Designing a small protein to bind TusC

An exposed beta strand beside a helix poses a mixed chemical problem. A binder has to match the strand's backbone hydrogen bonds, cover nearby hydrophobic side chains and accommodate the charges around them, all in one pose. Here that surface belongs to TusC, a sulfurtransferase complex subunit from Cellvibrionaceae, and the binder is a 71-residue miniprotein. Every structure and binding verdict below comes from computation, not experiment.

The target sequence: MRRQLLFINRHSPYGESVARDALDAVMTAAAYDQHISLLFLDDGVFQLLVGQAPGSIAQKSLGASLPALPLYEVEDIYVHLGSLQARGLSPEDLILESVTLLDDAAVQALRARQDHILSF

The starting binder: GPIPPPTRTVTVSLKPGARITITFILTDDDDDDDDDDRREIEVEIKAPDDEDAETEIRYPSNARIVLRLDN

The predicted pose of the binder on its target:
Amino acid sequence: MRRQLLFINRHSPYGESVARDALDAVMTAAAYDQHISLLFLDDGVFQLLVGQAPGSIAQKSLGASLPALPLYEVEDIYVHLGSLQARGLSPEDLILESVTLLDDAAVQALRARQDHILSF
Amino acid sequence: GPIPPPTRTVTVSLKPGARITITFILTDDDDDDDDDDRREIEVEIKAPDDEDAETEIRYPSNARIVLRLDN
């Protein structure tokens, strides 16, 4: 049976970043035909910025892999609006055009729909 | 004394009765690879039958994650 999985990215791509770990987990779950939702919040929103100068090979890999997610049927991509606003960012700053913005209540509703939640 | 590797965390939330397995595959960047064995740490998380579970798992920063799902 197809499970509802939520992956939450909370850390920036810089320094000791877990962003790649979350992507690896998403990719293995997608290989098993699960319903994948991906939520960026807190400093995780920085993973989605256009024109960021990566400090490592892992950051370059993220920039190539995130836009490719729809090819792996990972199309439910969410961004917490409050996290953008707190950082002075707008949706136009993001490398992905088809993300869904969520307020706090929508984030709670998203979490409530999931069978498993993995927060990185 | 020895310097422990940096650690990372993942928080896993499960519905009642659910089970998930996470495999961490360790790589050793400090050593010539004379050994064919890779090191794996497998963590199974199982929620009680009557309540949600939330667990924080710590793992070393040199690990890669492979997620395995049970029925």

The binder's first strand pairs with the target's backbone from D115 to S119, while its fifth strand lies against the target helix carrying D21 and T28. This is the initial working design, and a candidate's mutations carry forward only if it improves on the working design.

The first candidate is P6R/A18Y/R64H/L67N. Binder P6 and A18 only graze the target, R64 forms a salt bridge with target D24, and L67 rests against target F7. It comes out far behind in the prediction, with no reliable pose. A polar asparagine may suit that aromatic neighbor poorly, though any of the mutations could contribute.

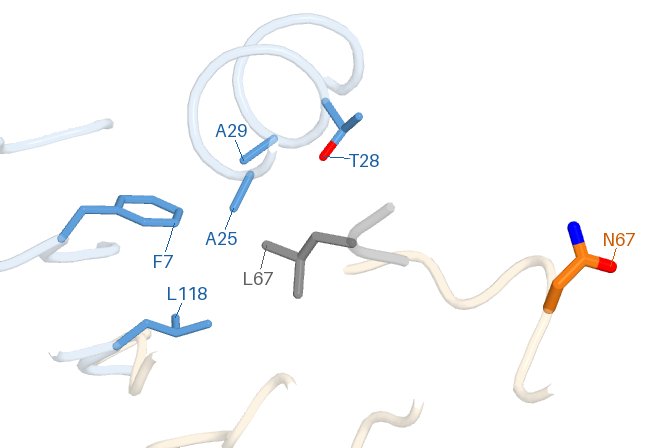
L67N overlaid on the working design's pose, with the old side chain gray, the new one orange and target residues, including F7, A25 and T28, blue. Only one of the repeated predictions is pictured each time, with dashes for its possible hydrogen bonds; the text counts only contacts that most of the models share.

In R8E/V10I/L14I/E54D, the original residues respectively pair with target D21, cover target L118 and F120, lean on target H116 and brush target R111. The set is predicted to be very harmful, and its placement is uncertain. Glutamate at position 8 would plausibly repel the aspartate that arginine attracted.

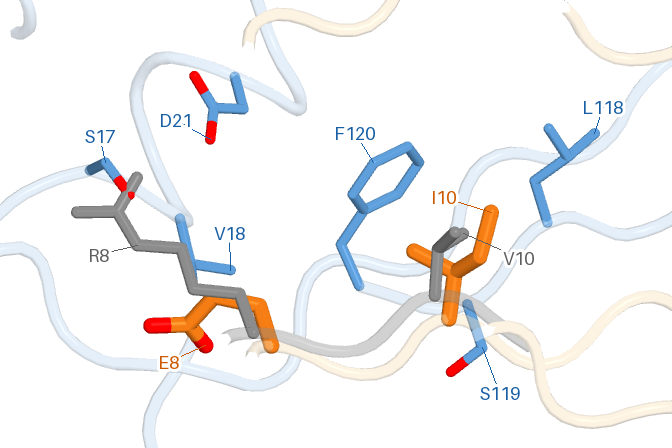
R8E and V10I beside target D21, L118 and F120.

Next comes S13E/A18L/I65V. Binder S13 pairs with the backbone of target I117, A18 skims target H116, and I65 touches target D21 and F120. This candidate lands far behind in the prediction, leaving no trustworthy contacts to explain why.

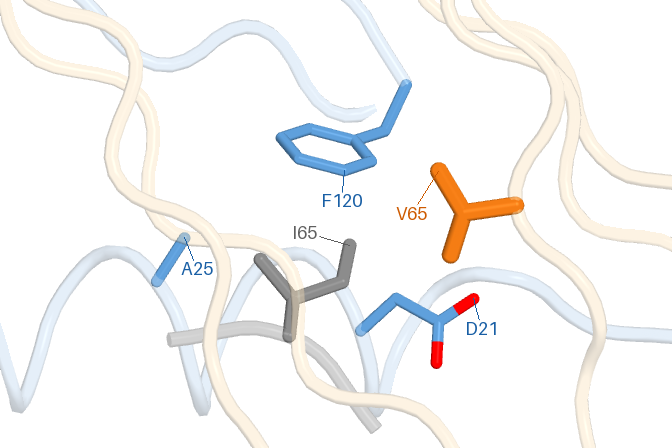
I65V overlaid on the working design's pose, near target D21, A25 and F120.

V10I/I20L/I65T/D70N changes V10 and I65, both against target F120, along with I20, near target H116, and D70, whose backbone bonds to target R3. The predicted harm is large, and no clear pose emerges. Threonine's hydroxyl may be unwelcome beside the phenylalanine.

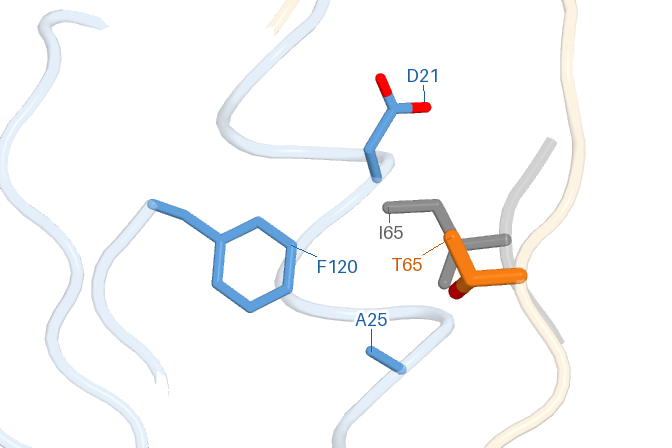
I65T with target D21, A25 and F120.

P6N/K15Y/L67W replaces a proline near target E16, a lysine paired with the backbone of target D115, and the leucine on target F7. It falls far behind in the prediction. The pose is unresolved, so crowding by tryptophan is only a guess.

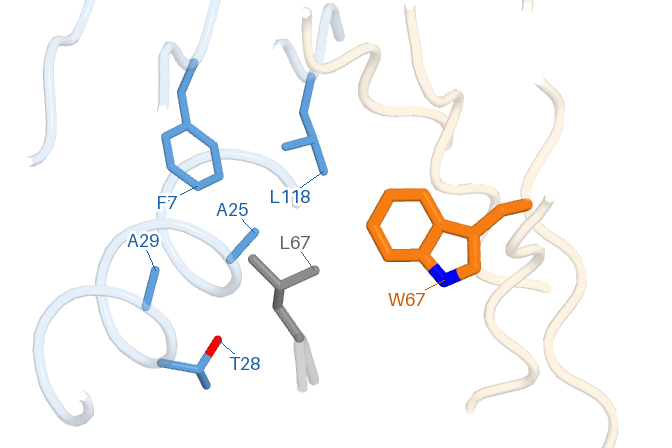
L67W overlaid on the working design's pose, near target F7, A25 and A29.

With R8A/T11Q/L14I/L69S, the contacts at stake are the salt bridge to target D21, backbone pairing with target S119, and packing against target H116 and Q34. The combination is predicted to be harmful and cannot be placed reliably. Alanine's inability to bond with the aspartate could be part of the cost.

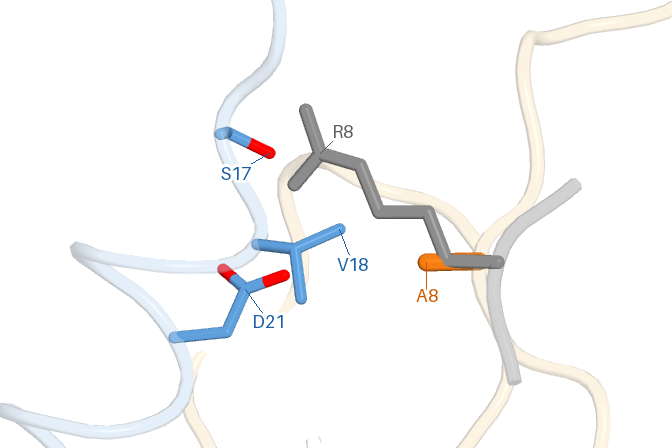
R8A beside target S17, V18 and D21.

S13E/L14T/R64K alters the serine paired with target I117, the leucine on target H116 and the arginine bridging to target D24. It comes out far ahead in the prediction and becomes the working design. Binder E13 keeps the backbone pairing and adds a salt bridge to target R111, while T14 both touches and hydrogen bonds to target H116. Binder K64 finds no lasting partner, and some contacts shift elsewhere. The new polar bonds probably reinforce the paired strands, although S13E also appeared in a losing set and no mutation can take sole credit.

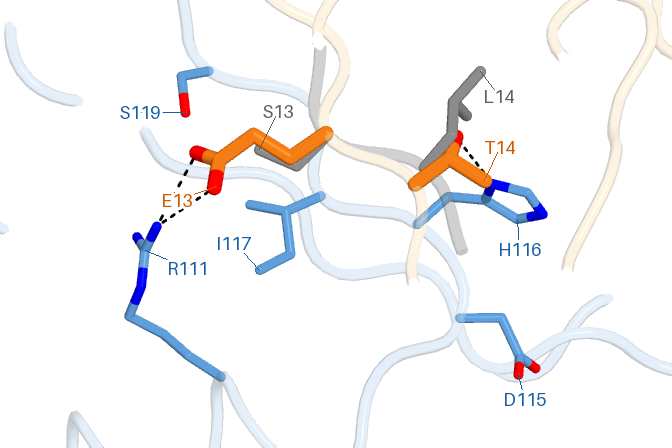
S13E and L14T with target R111, H116 and I117.

In P6Y/I65A/L67P, binder P6 has no regular partner, I65 touches target D21, and L67 meets target F7 and A25 while its backbone bonds to target T28. This is predicted to be very harmful, with no dependable pose. Proline may distort the fifth strand, and alanine offers less packing surface.

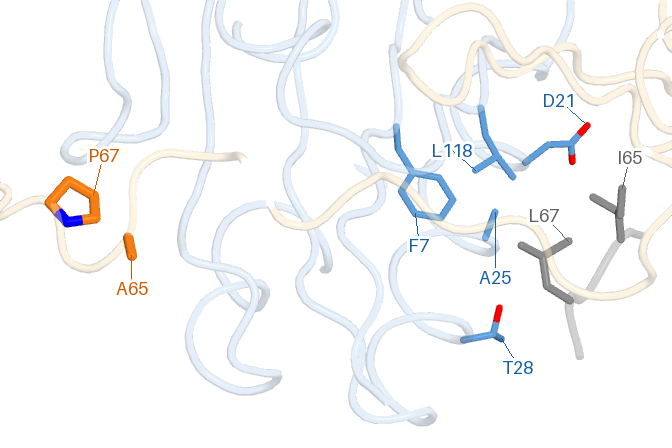
L67P and I65A overlaid on the working design's pose, near target F7, D21 and T28.

T11W/V12N/L69V/D70S spans both contacting strands. Binder T11 pairs with target S119, V12 covers target L118, L69 lies against target A29, Y32 and Q34, and D70 grazes target R3. The prediction puts it far behind, without a credible pose. Lost hydrophobic packing is one possible cause.

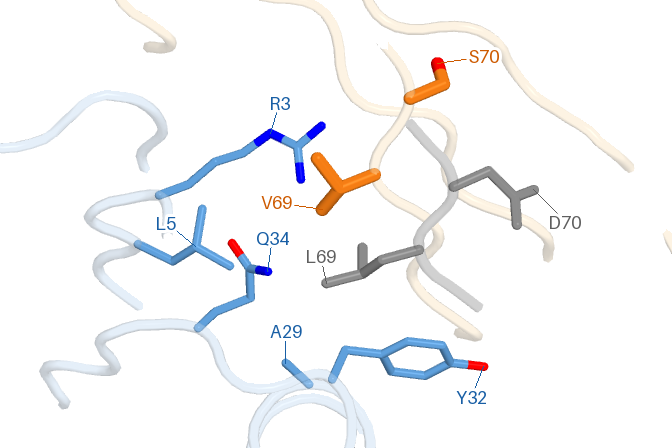
L69V and D70S overlaid on the working design's pose, near target R3, Y32 and Q34.

E13S/K15L/R19K changes the glutamate bridging to target R111, the lysine touching target A112, Q114 and D115, and an arginine whose backbone bonds to target H116. It comes out behind in the prediction. Strand pairing survives and binder L15 adds packing against target I117, but the salt bridge and lysine's hydrogen bond to target A112 disappear. Those polar contacts seem worth more than the added packing.

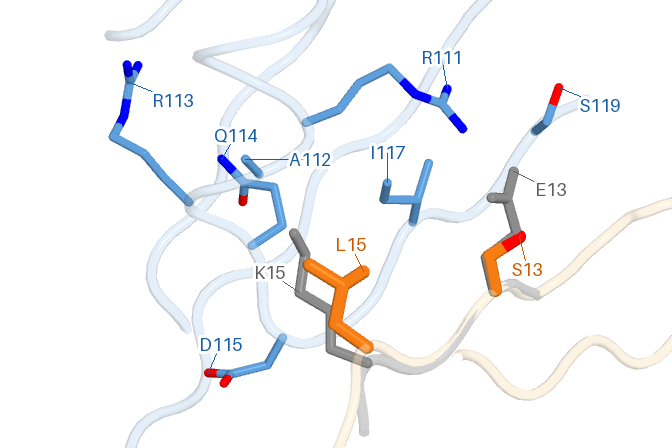
K15L and E13S with target R111, A112, D115 and I117.

For R8G/V10L/T14L/A18S, binder R8 starts out bonded to target E16, S17 and D21, V10 touches target F120, T14 bonds to target H116, and A18 is peripheral. The set is predicted to be harmful. Binder L10 gains contact with target L118, but G8 merely brushes target V18, and L14 touches the histidine without a hydrogen bond. Again, extra packing apparently fails to repay lost polar bonds.

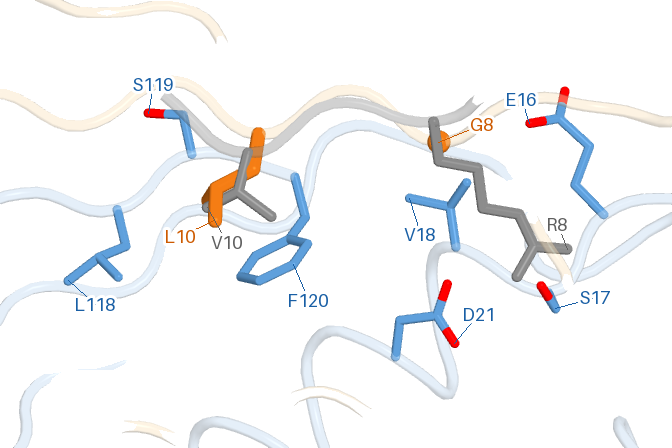
R8G and V10L among target V18, D21, L118 and F120.

R19E/I20L/D30G/V66A reaches into the second strand, where the backbone of R19 bonds to target H116 and I20 touches target R3 and H116. Binder D30 has no steady partner, and V66 meets target T28. The candidate is predicted to be helpful and becomes the working design. L20 and A66 preserve their predecessors' packing, and E19 adds a backbone bond to target R3. Binder I65 regains target F120, and D70 regains its backbone bond to target R3. Swapping a positive charge for a negative one near that arginine may help, though the mutation is not tested alone.

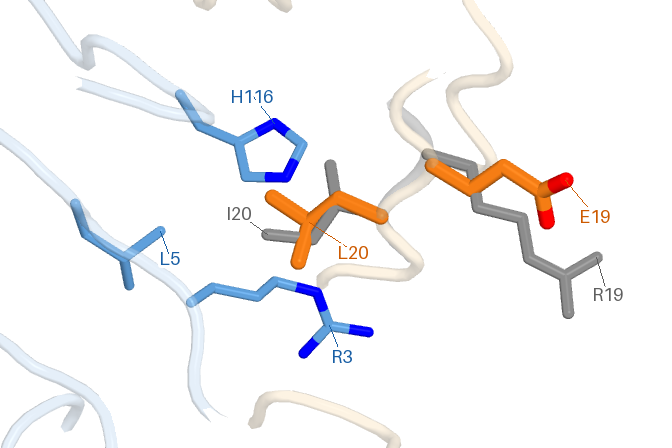
I20L and R19E beside target R3, L5 and H116.

T14L/A18L/R58K/D70P replaces the threonine bonded to target H116, the aspartate whose backbone bonds to target R3, and two residues with little or no contact. It trails far behind in the prediction, and its pose is uncertain. Losing threonine's hydroxyl and constraining the backbone with proline could both matter.

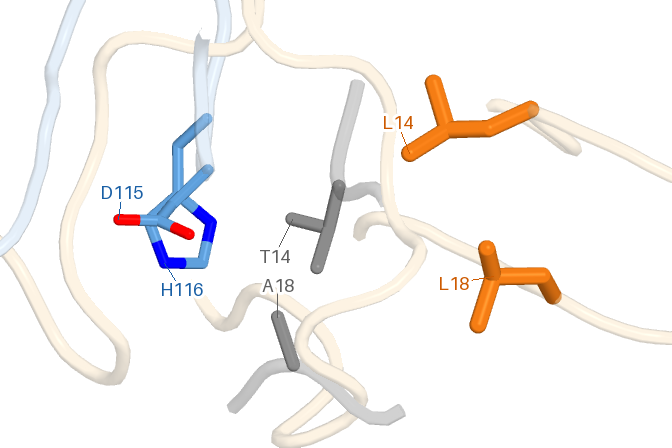
T14L and A18L overlaid on the working design's pose, near target D115 and H116.

In E13I/A66Y/L67R, the outgoing residues bridge to target R111, touch target T28, and nestle among target F7, A25 and A29. The mutations are predicted to be very harmful, and no convincing pose results. Arginine would bring a charge into a nonpolar patch, a likely penalty on top of the missing salt bridge.

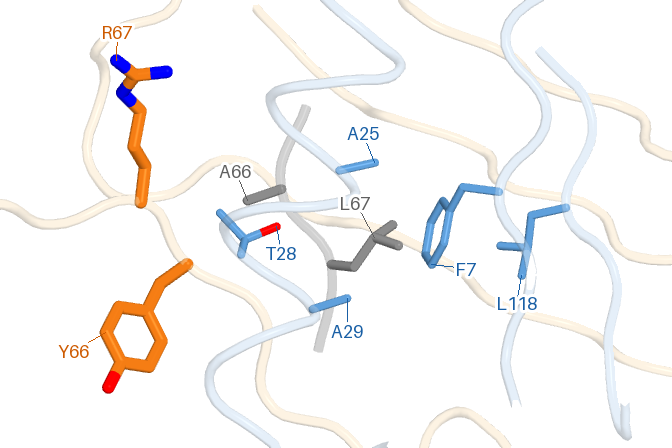
L67R and A66Y overlaid on the working design's pose, near target F7, T28 and A29.

R8N/S61A/I65V changes the arginine paired with target D21, a loop serine with no steady partner, and the isoleucine on target D21 and F120. It comes out about level in the prediction, so the working design stays. Binder N8 hydrogen bonds to target S17 and D21, and the backbones of binder A61 and A63 bond to target S17 and R20, respectively. These gains may offset the lost salt bridge and V65's failure to reach target F120.

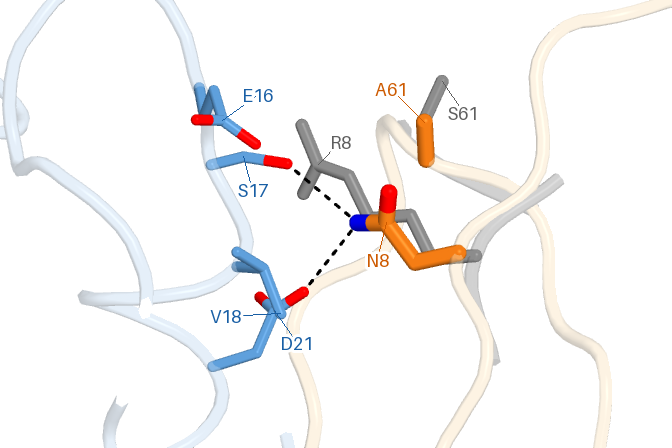
R8N and S61A with target S17, V18 and D21.

A18L/I65V/D70N shortens that same isoleucine, alongside changes to the alanine grazing target D115 and H116 and the aspartate whose backbone bonds to target R3. The prediction places it behind. Binder L18 now rests on target D115, but V65 loses target F120, N70 loses target R3, and binder K15, E19 and L20 also shed contacts. These scattered losses probably outweigh the gain.

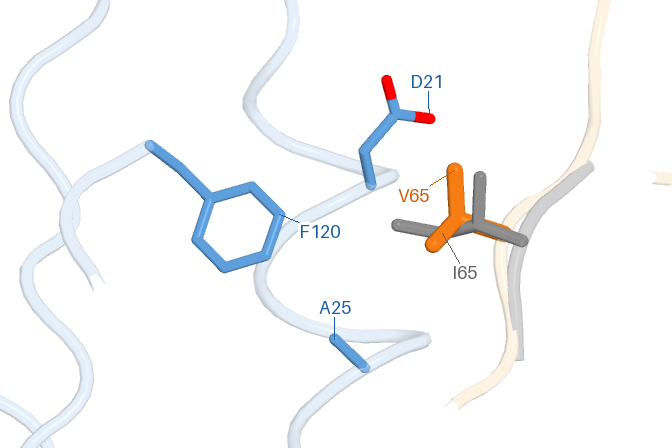
I65V beside target D21, A25 and F120.

K15D/A18P/L20I/I65K affects the lysine now salt-bridged to target D115, the peripheral alanine, the leucine on target R3 and H116, and the isoleucine on target D21 and F120. It is predicted to be very harmful, with no reliable placement. Aspartate facing aspartate, or lysine beside phenylalanine, could be responsible.

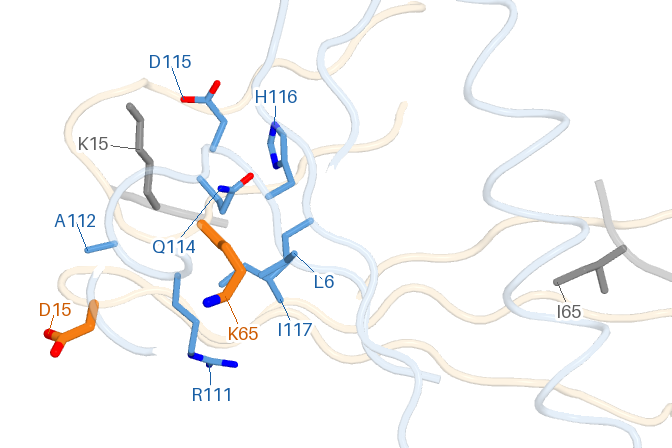
I65K and K15D overlaid on the working design's pose, with target R111, D115 and H116.

E13M/A66H/L67I revisits the glutamate paired with target R111, the alanine on target T28 and the leucine against target F7. The candidate ends up far behind in the prediction, its pose unsettled. Methionine cannot form the salt bridge, and isoleucine's branch near the backbone may fit the patch poorly.

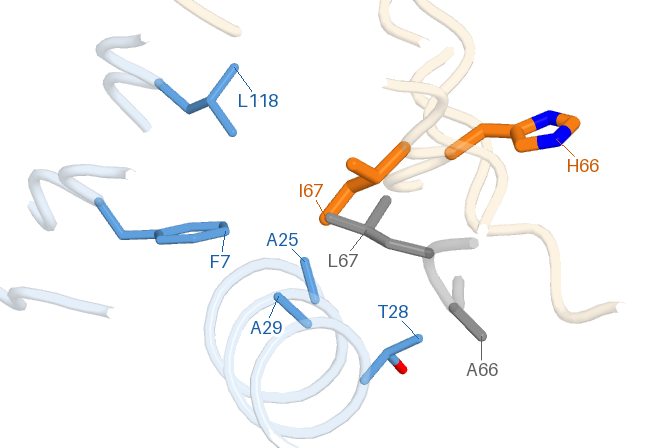
L67I and A66H among target F7, A25, T28 and A29.

K15R/L67A/D70E mutates the residues that meet target D115, the patch around target F7, and target R3. The predicted harm is large. Binder R15 keeps lysine's contacts, but A67 reaches only target A25, and E70 has no stable partner. Binder Y59 also loses target D21, and I65 loses target F120. Shrinking the leucine plausibly loosens this whole side of the interface.

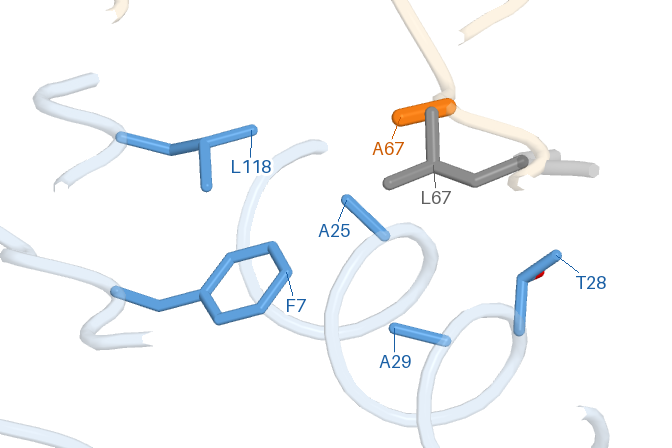
L67A with target F7, A25, T28 and A29.

The best design overall combines S13E/L14T/R64K with R19E/I20L/D30G/V66A. It comes out far ahead of the start in the prediction, with a confidently modelled interface.

Its sequence: GPIPPPTRTVTVETKPGAELTITFILTDDGDDDDDDDRREIEVEIKAPDDEDAETEIRYPSNAKIALRLDN

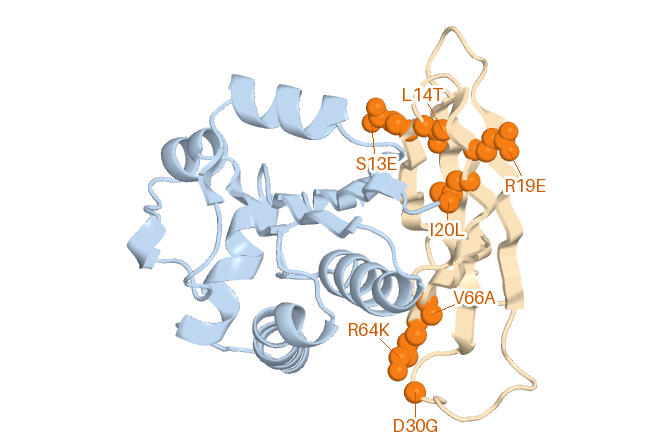
The whole final complex, with the target pale blue, the binder pale orange and side chains that differ from the start as orange spheres.

The predictions favor a binder that pairs its backbone at positions 11, 13 and 15 with target S119, I117 and D115, then supports that pairing with polar side chains: glutamate at 13 for target R111, threonine at 14 for target H116 and a positive residue at 15 for target D115. Position 8 appears to need a hydrogen bond donor for target D21, such as arginine or asparagine. Binder E19, L20 and the backbone of D70 engage target R3.

They also favor closely fitted hydrophobic residues: valines at 10 and 12 against target F120 and L118, isoleucine at 65 reaching target F120, and leucine at 67 among target F7, A25 and A29. Valine at 65 can be tolerated in some company, whereas every candidate replacing L67 falls far behind. Since the mutations always come in groups, these preferences remain inferences. On that evidence, avoid acids facing target D21 or D115, polar side chains on the hydrophobic patches, proline in the contacting strands, and trading a polar bond for extra bulk.